Side-chain changes in an antibody Fv against an Acidobacteriota 8-oxo-dGTP diphosphatase

The site on this Acidobacteriota 8-oxo-dGTP diphosphatase posed a problem of mixed chemistry. Leucine, proline and phenylalanine lay among acidic and basic residues, so a binder had to cover nonpolar surface without leaving buried polar groups unpaired. All structures and outcomes here were computed rather than measured, so every effect on binding is a prediction.

Target sequence: MRDVVVSAAVIERDDAFLLTRRAVDTHLGGRWEFPGGKAEAGETLDATLVREIREELGCGVEVGPLLLTTRHAYPDVHVELHFFSARLVGEPLPQLGQEMRWVARDALEALYLPEADADLVAMLTATDRAPEVHE

Starting design: VH: QVQLVQSGAEVVKPGASVKVSCKASGYTSNNYSIHWVRQAPGQGLEWIGSITIFSGITNYAQKFQGRATLTVDTSISTAYMELSRLRSDDTAVYYCTRMVLGGGLRIDVWGKGTTVTVSS VL: DIVMTQTPLSLSVTPGQPASISCKSSQSSSQGILRLGLSWYLQKPGQSPQSLIYKASNRHSGVPDRFSGSGSGTDFTLKISRVEAEDVGVYYCGQLLFYPITFGSGTKVEIK

Predicted complex (target, then binder):
């Protein structure tokens, strides 16, 4: 059983969130994802985001507090996903041929996203309805 | 009930260092960070930095970068803030706080504060 | 850095009357989620701060329901429906969503 640690950035502007989709997935109706990636050996989770955003979007990022950690089990791997609030430094421009979209808050629930993102989406789309679950 | 117990008051000379401790009880999860906030006499609240317990990741306000060092010893549930090259304008009450993560960010516990007086 | 501007800086209230405190953020680009880390605190005379409100409108445990928070975007408000003697002190707003964490300059509430 393999464990993979992933950092992802929650970047919001004007009530829309930055999401990307890999070029290989575009013509297959693939899943959108919050920008980020797998931590490399010896790399902190915030340093992972700085590196991944530079590589994928060609800009900097100021990494804020951890918003949510989720764990999801797939047949061959356990994924630990850490979502950070973040703000871009500069303007994003896809560097790896990926599709990039600013998705309105009210459109997030309809977007095809990984199952591991469900709790984050619930957090980002909640208004006055649900009280926070205390751990 | 989570409580944060801070070390006692310190009187130090300019140019020296101080290390304030913050012992926690009742830790139930790793989804929190310890934040240090100071309040100079008659002034408001100023954030110094934070340490996230499960990852050890630290963040510092730019004003304190290079002077403040935040650490944690999980074996005794104690966080530390060390501030070096002290000046008279570092005289303040230093608070440790617990920030709970997930579903919105909140500070749910404040320490009682540690008074640090920088006096020549 | 996100600047949190509180108004008024001081407030003198007849007991039993309402009070209202405004907190405005300089941050305009990530304003849609700022409420997730928007918080209010009370520092009574001689005490450490105590937490009142998190996520803009949620009361911490033990906080009386005469305290309410509201707002979205960059504009947030704390209301006290009927001010009591134990409500005297300095009220601070804070944003916990982006580093560096920043607080308003405070609003001193006194009883007339």
């Amino acid at each position: 059983m393999r464990d993979v640690v992933v950092s992802a950035a929650v970047i919001e502007r004007d009530d829309a969130f930055l999401l990307t989709r890999r070029a290989v997935d575009t013509h297959l109706g693939g899943r959108w994802e919050f920008p980020g990636g797998k931590a490399e050996a010896g790399e902190t989770l915030d340093a992972t985001l700085v590196r991944e955003i530079r590589e994928e979007l060609g800009c900097g990022v100021e990494v804020g507090p951890l918003l949510l950690t989720t764990r999801h089990a797939y047949p061959d791997v356990h994924v630990e996903l850490h979502f950070f609030s973040a703000r871009l430094v500069g303007e994003p421009l896809p560097q790896l041929g990926q599709e990039m979209r600013w998705v309105a808050r009210d459109a997030l629930e309809a977007l095809y996203l990984p199952e591991a993102d469900a709790d984050l989406v619930a957090m980002l789309t909640a208004t006055d309805r649900a009280p926070e679950v205390h751990e | 009930q989570v409580q944060l117990v801070q070390s006692g008051a310190e009187v130090v000379k300019p140019g020296a260092s101080v290390k304030v401790s913050c012992k926690a009880s009742g830790y139930t999860s790793n989804n929190y960070s310890i934040h240090w906030v100071r309040q100079a006499p008659g002034q408001g609240l100023e954030w110094i930095g934070s340490i996230t317990i499960f990852s050890g990741i630290t963040n510092y306000a730019q004003k304190f970068q290079g002077r403040a060092t935040l650490t944690v010893d999980t074996s005794i549930s104690t966080a530390y803030m060390e501030l070096s090259r002290l000046r008279s304008d570092d005289t303040a009450v230093y608070y440790c706080t617990r920030m709970v993560l997930g579903g919105g960010l909140r500070i749910d516990v404040w320490g009682k504060g540690t008074t640090v007086t920088v006096s020549s | 850095d996100i600047v949190m501007t509180q108004t008024p800086l001081s407030l003198s209230v007849t007991p039993g009357q309402p009070a209202s405190i405004s907190c405005k953020s300089s941050q305009s680009s990530s304003q849609g989620i700022l409420r997730l880390g928007l918080s209010w605190y009370l520092q009574k005379p001689g005490q450490s701060p105590q937490s009142l409100i998190y996520k803009a409108s949620n009361r911490h445990s033990g906080v009386p329901d005469r305290f309410s928070g509201s707002g979205s975007g960059t504009d947030f408000t704390l209301k006290i429906s009927r001010v009591e003697a134990e409500d005297v002190g300095v009220y601070y707003c804070g944003q916990l969503l982006f580093y560096p964490i920043t607080f308003g300059s405070g609003t001193k509430v006194e009883i007339k």

Binder residues are labelled HC (heavy chain) or LC (light chain) and numbered sequentially along each chain; unlabelled residues belong to the target. In each round, a script chose changes to the working design, the best design up to that point.

(1) Judged against the starting design, HC p.Arg106Met + LC p.Leu97Pro + LC p.Tyr99Ser conferred greatly diminished predicted binding. LC Tyr99 had rested against Gly64 and Pro65 and hydrogen-bonded through its backbone to Arg87, whereas the small serine only grazed them. LC Pro97 kept a backbone hydrogen bond to Ser85 but lost the packing there, and neutral HC Met106 gave up a salt bridge to Glu132. Any of these losses could have contributed.

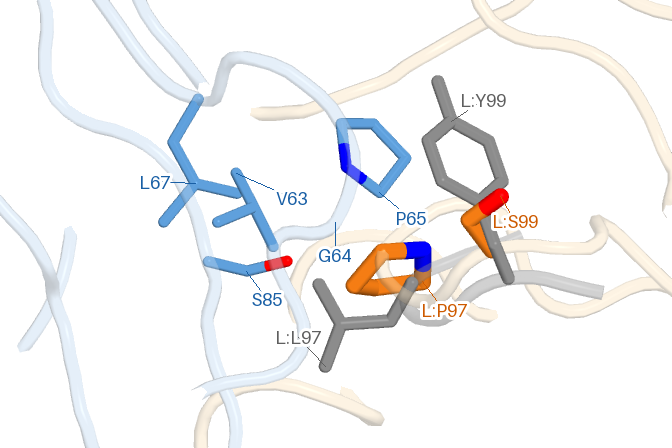
LC p.Tyr99Ser + LC p.Leu97Pro beside Gly64, Pro65 and Ser85, with old side chains in gray, new ones in orange and target residues in blue. Here and below, any dashes link polar atoms that lie close in one sampled model; the text goes by what most predictions agree on, which may be fewer bonds.

(2) Benchmarked against the working design, HC p.Tyr27Lys + HC p.Leu101Thr + LC p.Gln31Gly ranked higher for predicted binding and was carried forward. HC Thr101 lay against Leu66 as the leucine had, HC position 27 made no lasting contact in either form, and LC Gly31 lost a backbone hydrogen bond to Glu12. Contact with Leu67 passed from HC Leu105 to LC Leu97. These differences did not explain the gain.

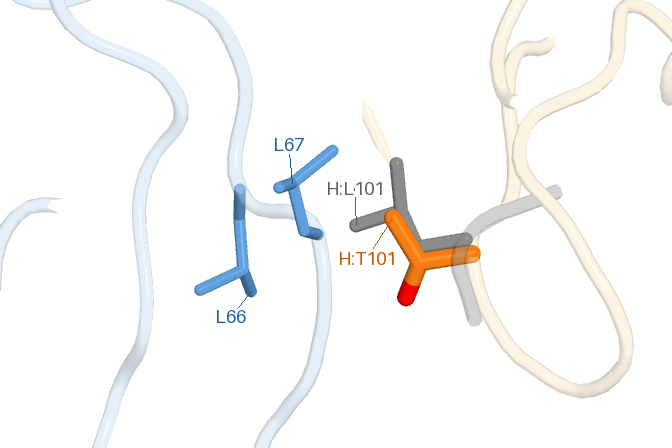
HC p.Leu101Thr beside Leu66 and Leu67.

(3) For HC p.Thr101Tyr + LC p.Ile33Ser + LC p.Arg35Glu, modelled affinity appeared far lower than that of the working design. No reliable pose emerged. Previously, HC Thr101 had touched Leu66, LC Ile33 had covered Glu12 and Phe17, and LC Arg35 had hydrogen-bonded to the Ala126 backbone. Crowding by tyrosine, lost nonpolar cover and an added negative charge were all plausible causes.

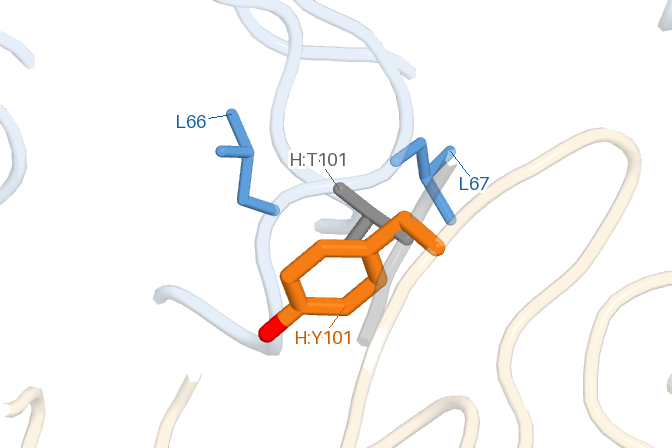
HC p.Thr101Tyr near Leu66 and Leu67, with the variant laid onto the earlier pose.

(4) In the LC p.Ser57Leu + LC p.Leu96Met + LC p.Tyr99Arg variant, the binder's predicted hold was much weaker. The model could not place it with confidence. LC Ser57 and LC Leu96 had only brushed the target, so suspicion fell mainly on LC position 99, where a flexible cation replaced a ring suited to the flat Gly64–Pro65 surface.

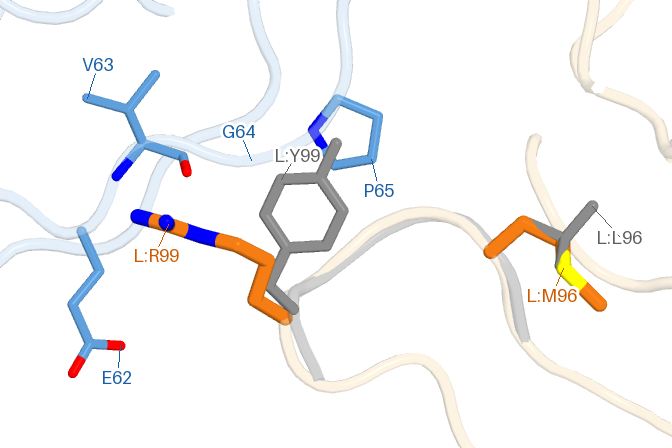
LC p.Tyr99Arg + LC p.Leu96Met near Val63, Gly64 and Pro65, overlaid on the earlier pose.

(5) With LC p.Gly32Tyr + LC p.Leu36Thr + LC p.Leu96Val, the binder was predicted to bind far more loosely. The pose shifted. LC Gly32 had made backbone hydrogen bonds to Glu12 and Arg105; the tyrosine instead lay across Glu12, Arg13 and Arg87 and bonded to the Leu88 backbone. The shorter LC Thr36 lost the leucine's nonpolar contact with Met123, while LC Val96 stayed peripheral. The new aromatic contacts evidently did not compensate.

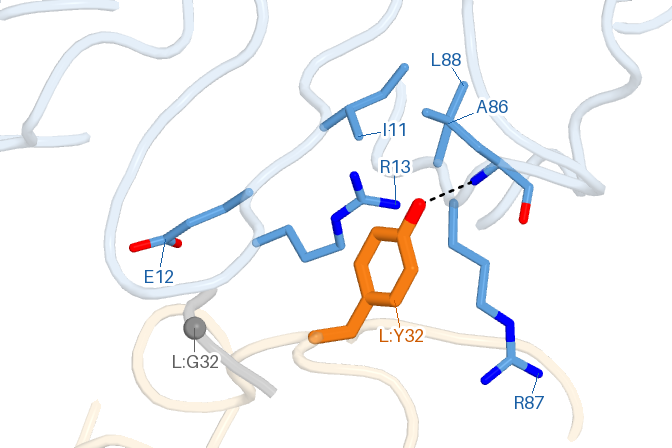
LC p.Gly32Tyr near Glu12, Arg13, Arg87 and Leu88, with the old binder laid onto the new pose.

(6) Judged against the working design, HC p.Ile57Phe + LC p.Ser29Tyr + LC p.Ser30Gly conferred diminished computed binding. HC position 57 moved its contact from Thr44 to Asp46. LC Tyr29 leaned on Arg13 but lost the serine's main-chain hydrogen bond with Asp14, and LC Gly30 still bonded to Glu12, now through its backbone. The lost Asp14 bond, or a nonpolar ring beside an aspartate, may have been costly.

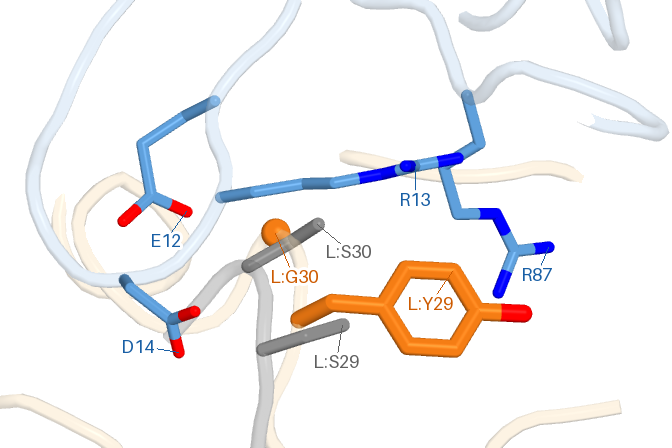
LC p.Ser29Tyr + LC p.Ser30Gly beside Glu12, Arg13 and Asp14.

(7) Benchmarked against the working design, LC p.Ser30Ala + LC p.Leu96Met + LC p.Tyr99Asn ranked far lower for predicted binding. Its placement was uncertain. Alanine lacked the hydroxyl that had bonded to the Glu12 backbone, and asparagine offered no ring to Gly64 and Pro65. This again implicated LC Tyr99, although the methionine shared with round 4 could not be excluded.

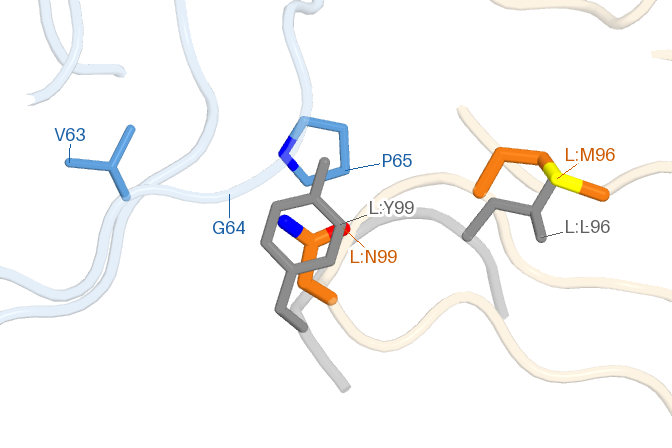
LC p.Tyr99Asn + LC p.Leu96Met with Val63, Gly64 and Pro65.

(8) For LC p.Ser29Thr + LC p.Leu36Phe + LC p.Leu97Asn, modelled affinity appeared much lower than that of the working design. LC Thr29 retained the Asp14 bond, and LC Phe36 reached Leu124 as well as Met123. Polar LC Asn97 kept its backbone bond to Ser85 but no longer packed there or on Leu67. The pose moved, and the LC Gly32 bond to Arg105 and LC Ile33 contact with Phe17 disappeared, possibly because the larger ring displaced their loop.

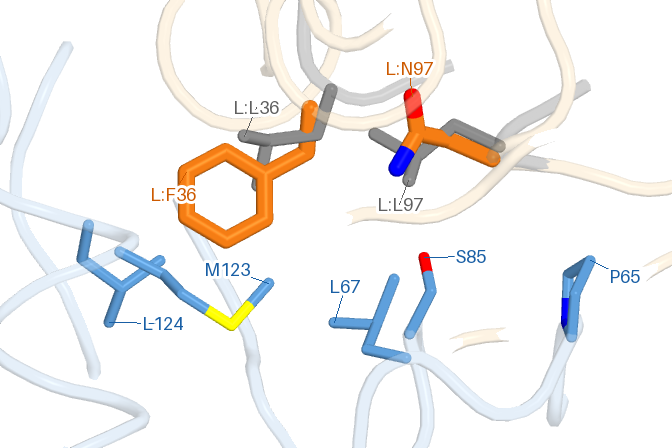
LC p.Leu97Asn + LC p.Leu36Phe beside Leu67, Ser85, Met123 and Leu124.

(9) In the LC p.Gly32Arg + LC p.Ile33Leu + LC p.Arg35Ile variant, the predicted hold was essentially unchanged, and the working design was retained. LC Arg32 formed salt bridges to Asp15 and Asp128 but traded a bond to Arg105 for a close approach of like charges. LC Leu33 added contact with Val10. LC Ile35 shed both the bond to Ala126 and a positive charge near Arg105, and HC Thr101 left Leu66. Gains and losses may have cancelled.

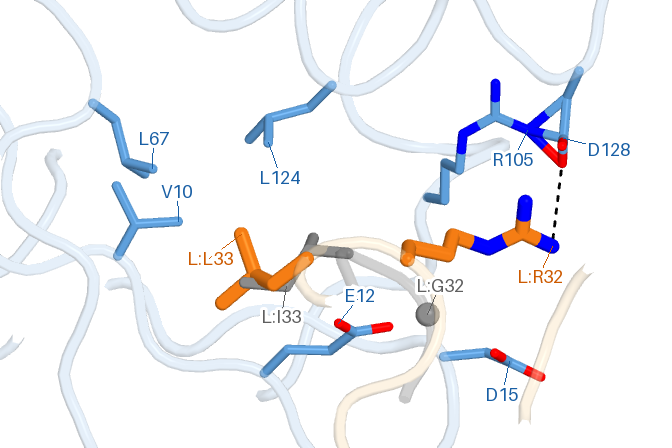
LC p.Ile33Leu + LC p.Gly32Arg among Val10, Glu12, Asp15, Arg105 and Asp128.

(10) With LC p.Gln27Lys + LC p.Ala56His + LC p.Ser57Lys, the binder was expected to bind more loosely. All three positions had made little or no contact. LC Lys27 now paired with Glu12, LC Lys57 hydrogen-bonded to the backbones of Asp128 and Arg129, and LC His56 skimmed Asp128. However, LC Gly32 lost its bonds to Glu12 and Arg105, suggesting that the added contacts disturbed the seating of that loop.

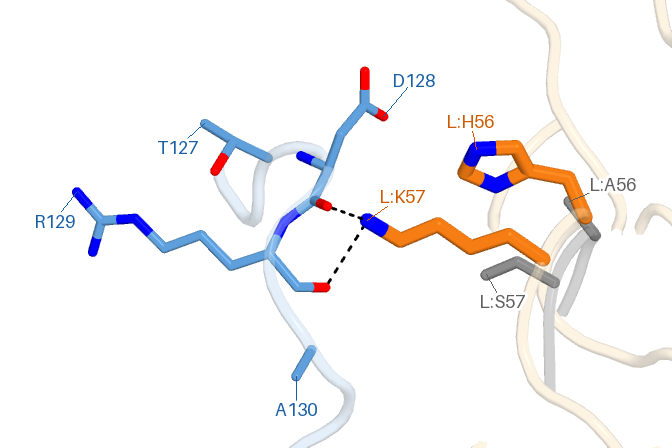
LC p.Ser57Lys + LC p.Ala56His beside Asp128 and Arg129.

(11) Judged against the working design, LC p.Ser29Tyr + LC p.Leu36Gln + LC p.Phe98Asn conferred sharply diminished predicted binding. No dependable pose was obtained. The original residues had engaged Asp14, Met123 and Arg87, respectively. Replacing two hydrophobic side chains with amides probably sacrificed packing, though LC Tyr29 had also featured in the decline of round 6.

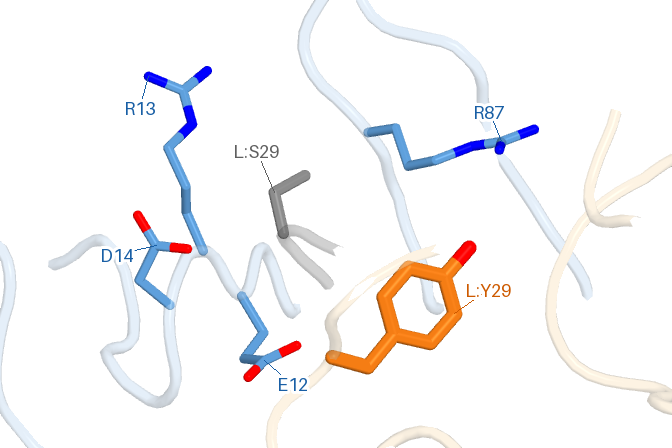
LC p.Ser29Tyr near Glu12, Arg13 and Asp14, superimposed on the earlier pose.

(12) Benchmarked against the working design, HC p.Leu105Val + LC p.Ser30Tyr + LC p.Gly31Arg ranked about equally for predicted binding and was not adopted. LC Arg31 gained a salt bridge and hydrogen bond with Asp14, LC Tyr30 exchanged the Glu12 bond for contact with Arg87, and HC position 105 remained marginal. LC Gly32 lost its Arg105 bond and LC Leu97 its Ser85 packing, perhaps offsetting the new charge pair.

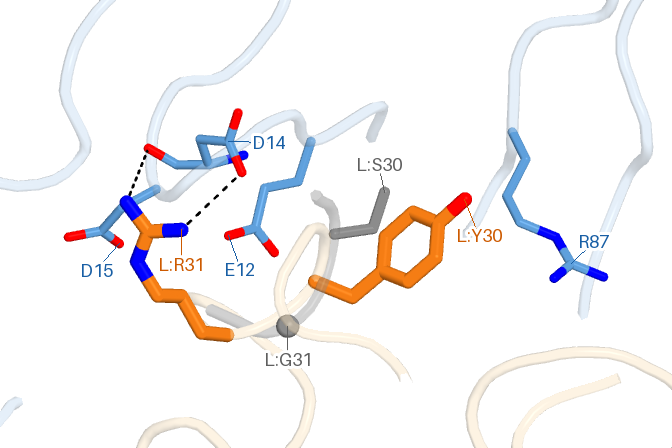
LC p.Gly31Arg + LC p.Ser30Tyr beside Glu12, Asp14 and Arg87.

(13) For HC p.Ile57Thr + LC p.Gln27Arg + LC p.Leu97Glu, computed affinity appeared far lower than that of the working design. The new contacts could not be assigned reliably. HC Ile57 had rested on Thr44, LC Gln27 had scarcely reached Arg87, and LC Leu97 had covered Leu67 and Ser85. A carboxylate beside nonpolar Leu67 was a likely liability, since burying an unpaired charge is costly.

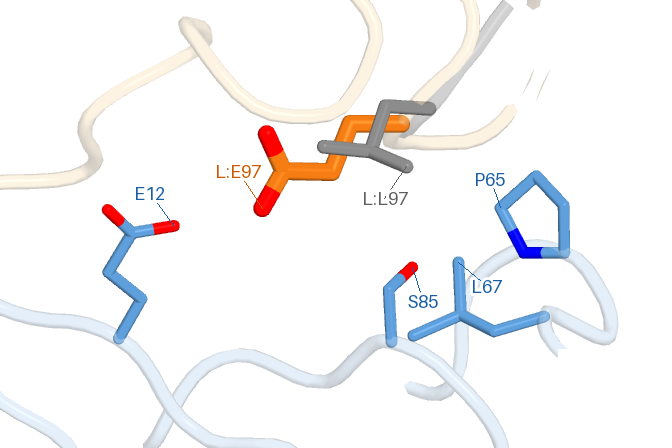
LC p.Leu97Glu with Glu12, Pro65, Leu67 and Ser85.

(14) In the HC p.Met99Tyr + HC p.Leu105Ile + LC p.Leu97Ile variant, the predicted hold was stronger, and it became the working design. HC Met99 had made no stable contact, whereas the tyrosine packed against Pro65 and hydrogen-bonded to the Leu66 backbone, a dual role suited to a ring bearing a hydroxyl. HC Ile105 took over contact with Leu67, while LC Ile97 kept only its backbone bond to Ser85. LC hydrogen bonds to Arg105 and Ala126 were lost. Fuller coverage of Pro65–Leu67 plausibly explained the gain, but no single change was isolated.

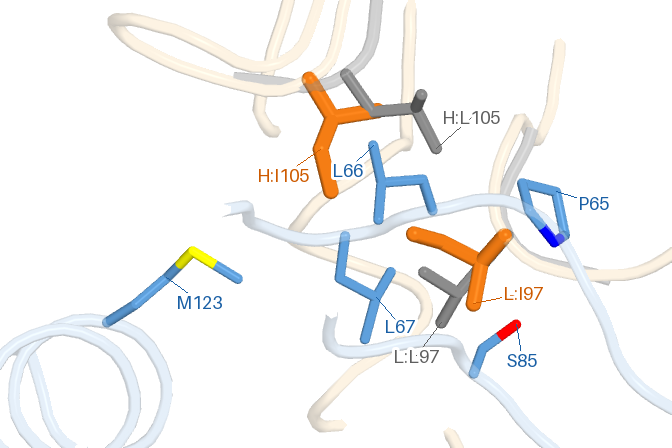
LC p.Leu97Ile + HC p.Leu105Ile beside Pro65, Leu66, Leu67 and Ser85.

(15) With HC p.Asn31Asp + LC p.Gly32Arg + LC p.Ile33Leu, the binder was predicted to bind much like the working design, which was kept. LC Arg32 preserved the Glu12 bond, added packing on Phe17, Arg105 and Leu124, and bonded to the Leu124 and Ala126 backbones. LC Leu33 again reached Val10, and HC Asp31 only grazed Arg71. As in round 9, repulsion from Arg105 may have offset the additions.

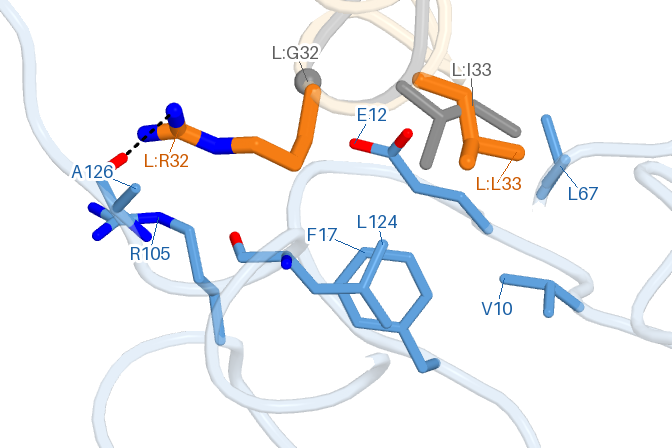
LC p.Ile33Leu + LC p.Gly32Arg among Val10, Glu12, Phe17, Arg105 and Leu124.

(16) Judged against the working design, HC p.Ile105Tyr + LC p.Ser29Gly + LC p.Arg35Gln conferred greatly diminished predicted binding. The complex could not be modelled confidently. Tyrosine may have been too bulky for the isoleucine's place on Leu67, glycine may have loosened the loop bonded to Asp14, and glutamine could not maintain the salt bridge that LC Arg35 had by then formed with Asp128.

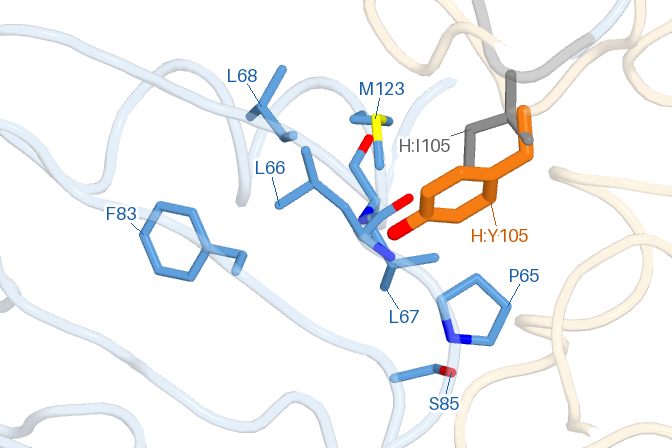
HC p.Ile105Tyr near Pro65, Leu66 and Leu67, overlaid on the earlier pose.

The best design overall was that of round 14, which surpassed the start in predicted binding. It carried HC p.Tyr27Lys + HC p.Met99Tyr + HC p.Leu101Thr + HC p.Leu105Ile + LC p.Gln31Gly + LC p.Leu97Ile.

Final design: VH: QVQLVQSGAEVVKPGASVKVSCKASGKTSNNYSIHWVRQAPGQGLEWIGSITIFSGITNYAQKFQGRATLTVDTSISTAYMELSRLRSDDTAVYYCTRYVTGGGIRIDVWGKGTTVTVSS VL: DIVMTQTPLSLSVTPGQPASISCKSSQSSSGGILRLGLSWYLQKPGQSPQSLIYKASNRHSGVPDRFSGSGSGTDFTLKISRVEAEDVGVYYCGQLIFYPITFGSGTKVEIK

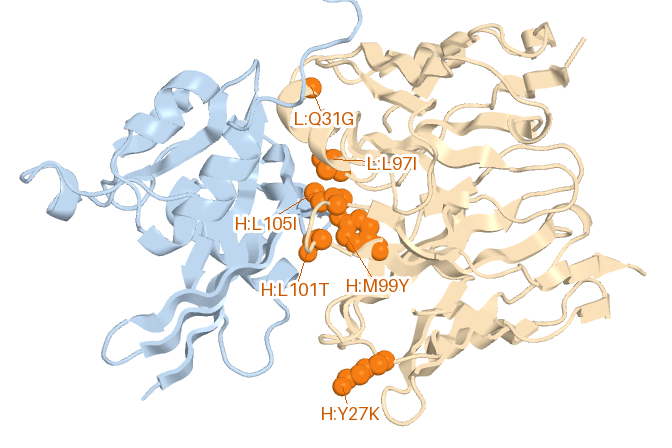
The whole final complex, with the target in pale blue, the binder in pale orange and side chains that differ from the start as orange spheres.

Because changes came in groups, preferences at single positions remained inferences. Over Gly64–Leu67, the predictions favored tyrosines at LC 99 and HC 99, both against Pro65, with compact side chains at HC 101 and HC 105, here threonine and isoleucine. They also favored an aliphatic residue at LC 97 beside Ser85, phenylalanine at LC 98 against Arg87, leucine at LC 36 against Met123, and isoleucine or leucine at LC 33 against Phe17. Around Glu12 and Asp14, hydrogen bonds involving the backbone, made by small residues such as LC Ser29 and LC Gly32, were sufficient; variants that added salt bridges there brought no predicted gain.

The predictions disfavored combinations that removed LC Tyr99, put polar residues at LC 33, 36, 97 or 98, or introduced aromatic rings at HC 101, HC 105 or LC 29, 32 or 36.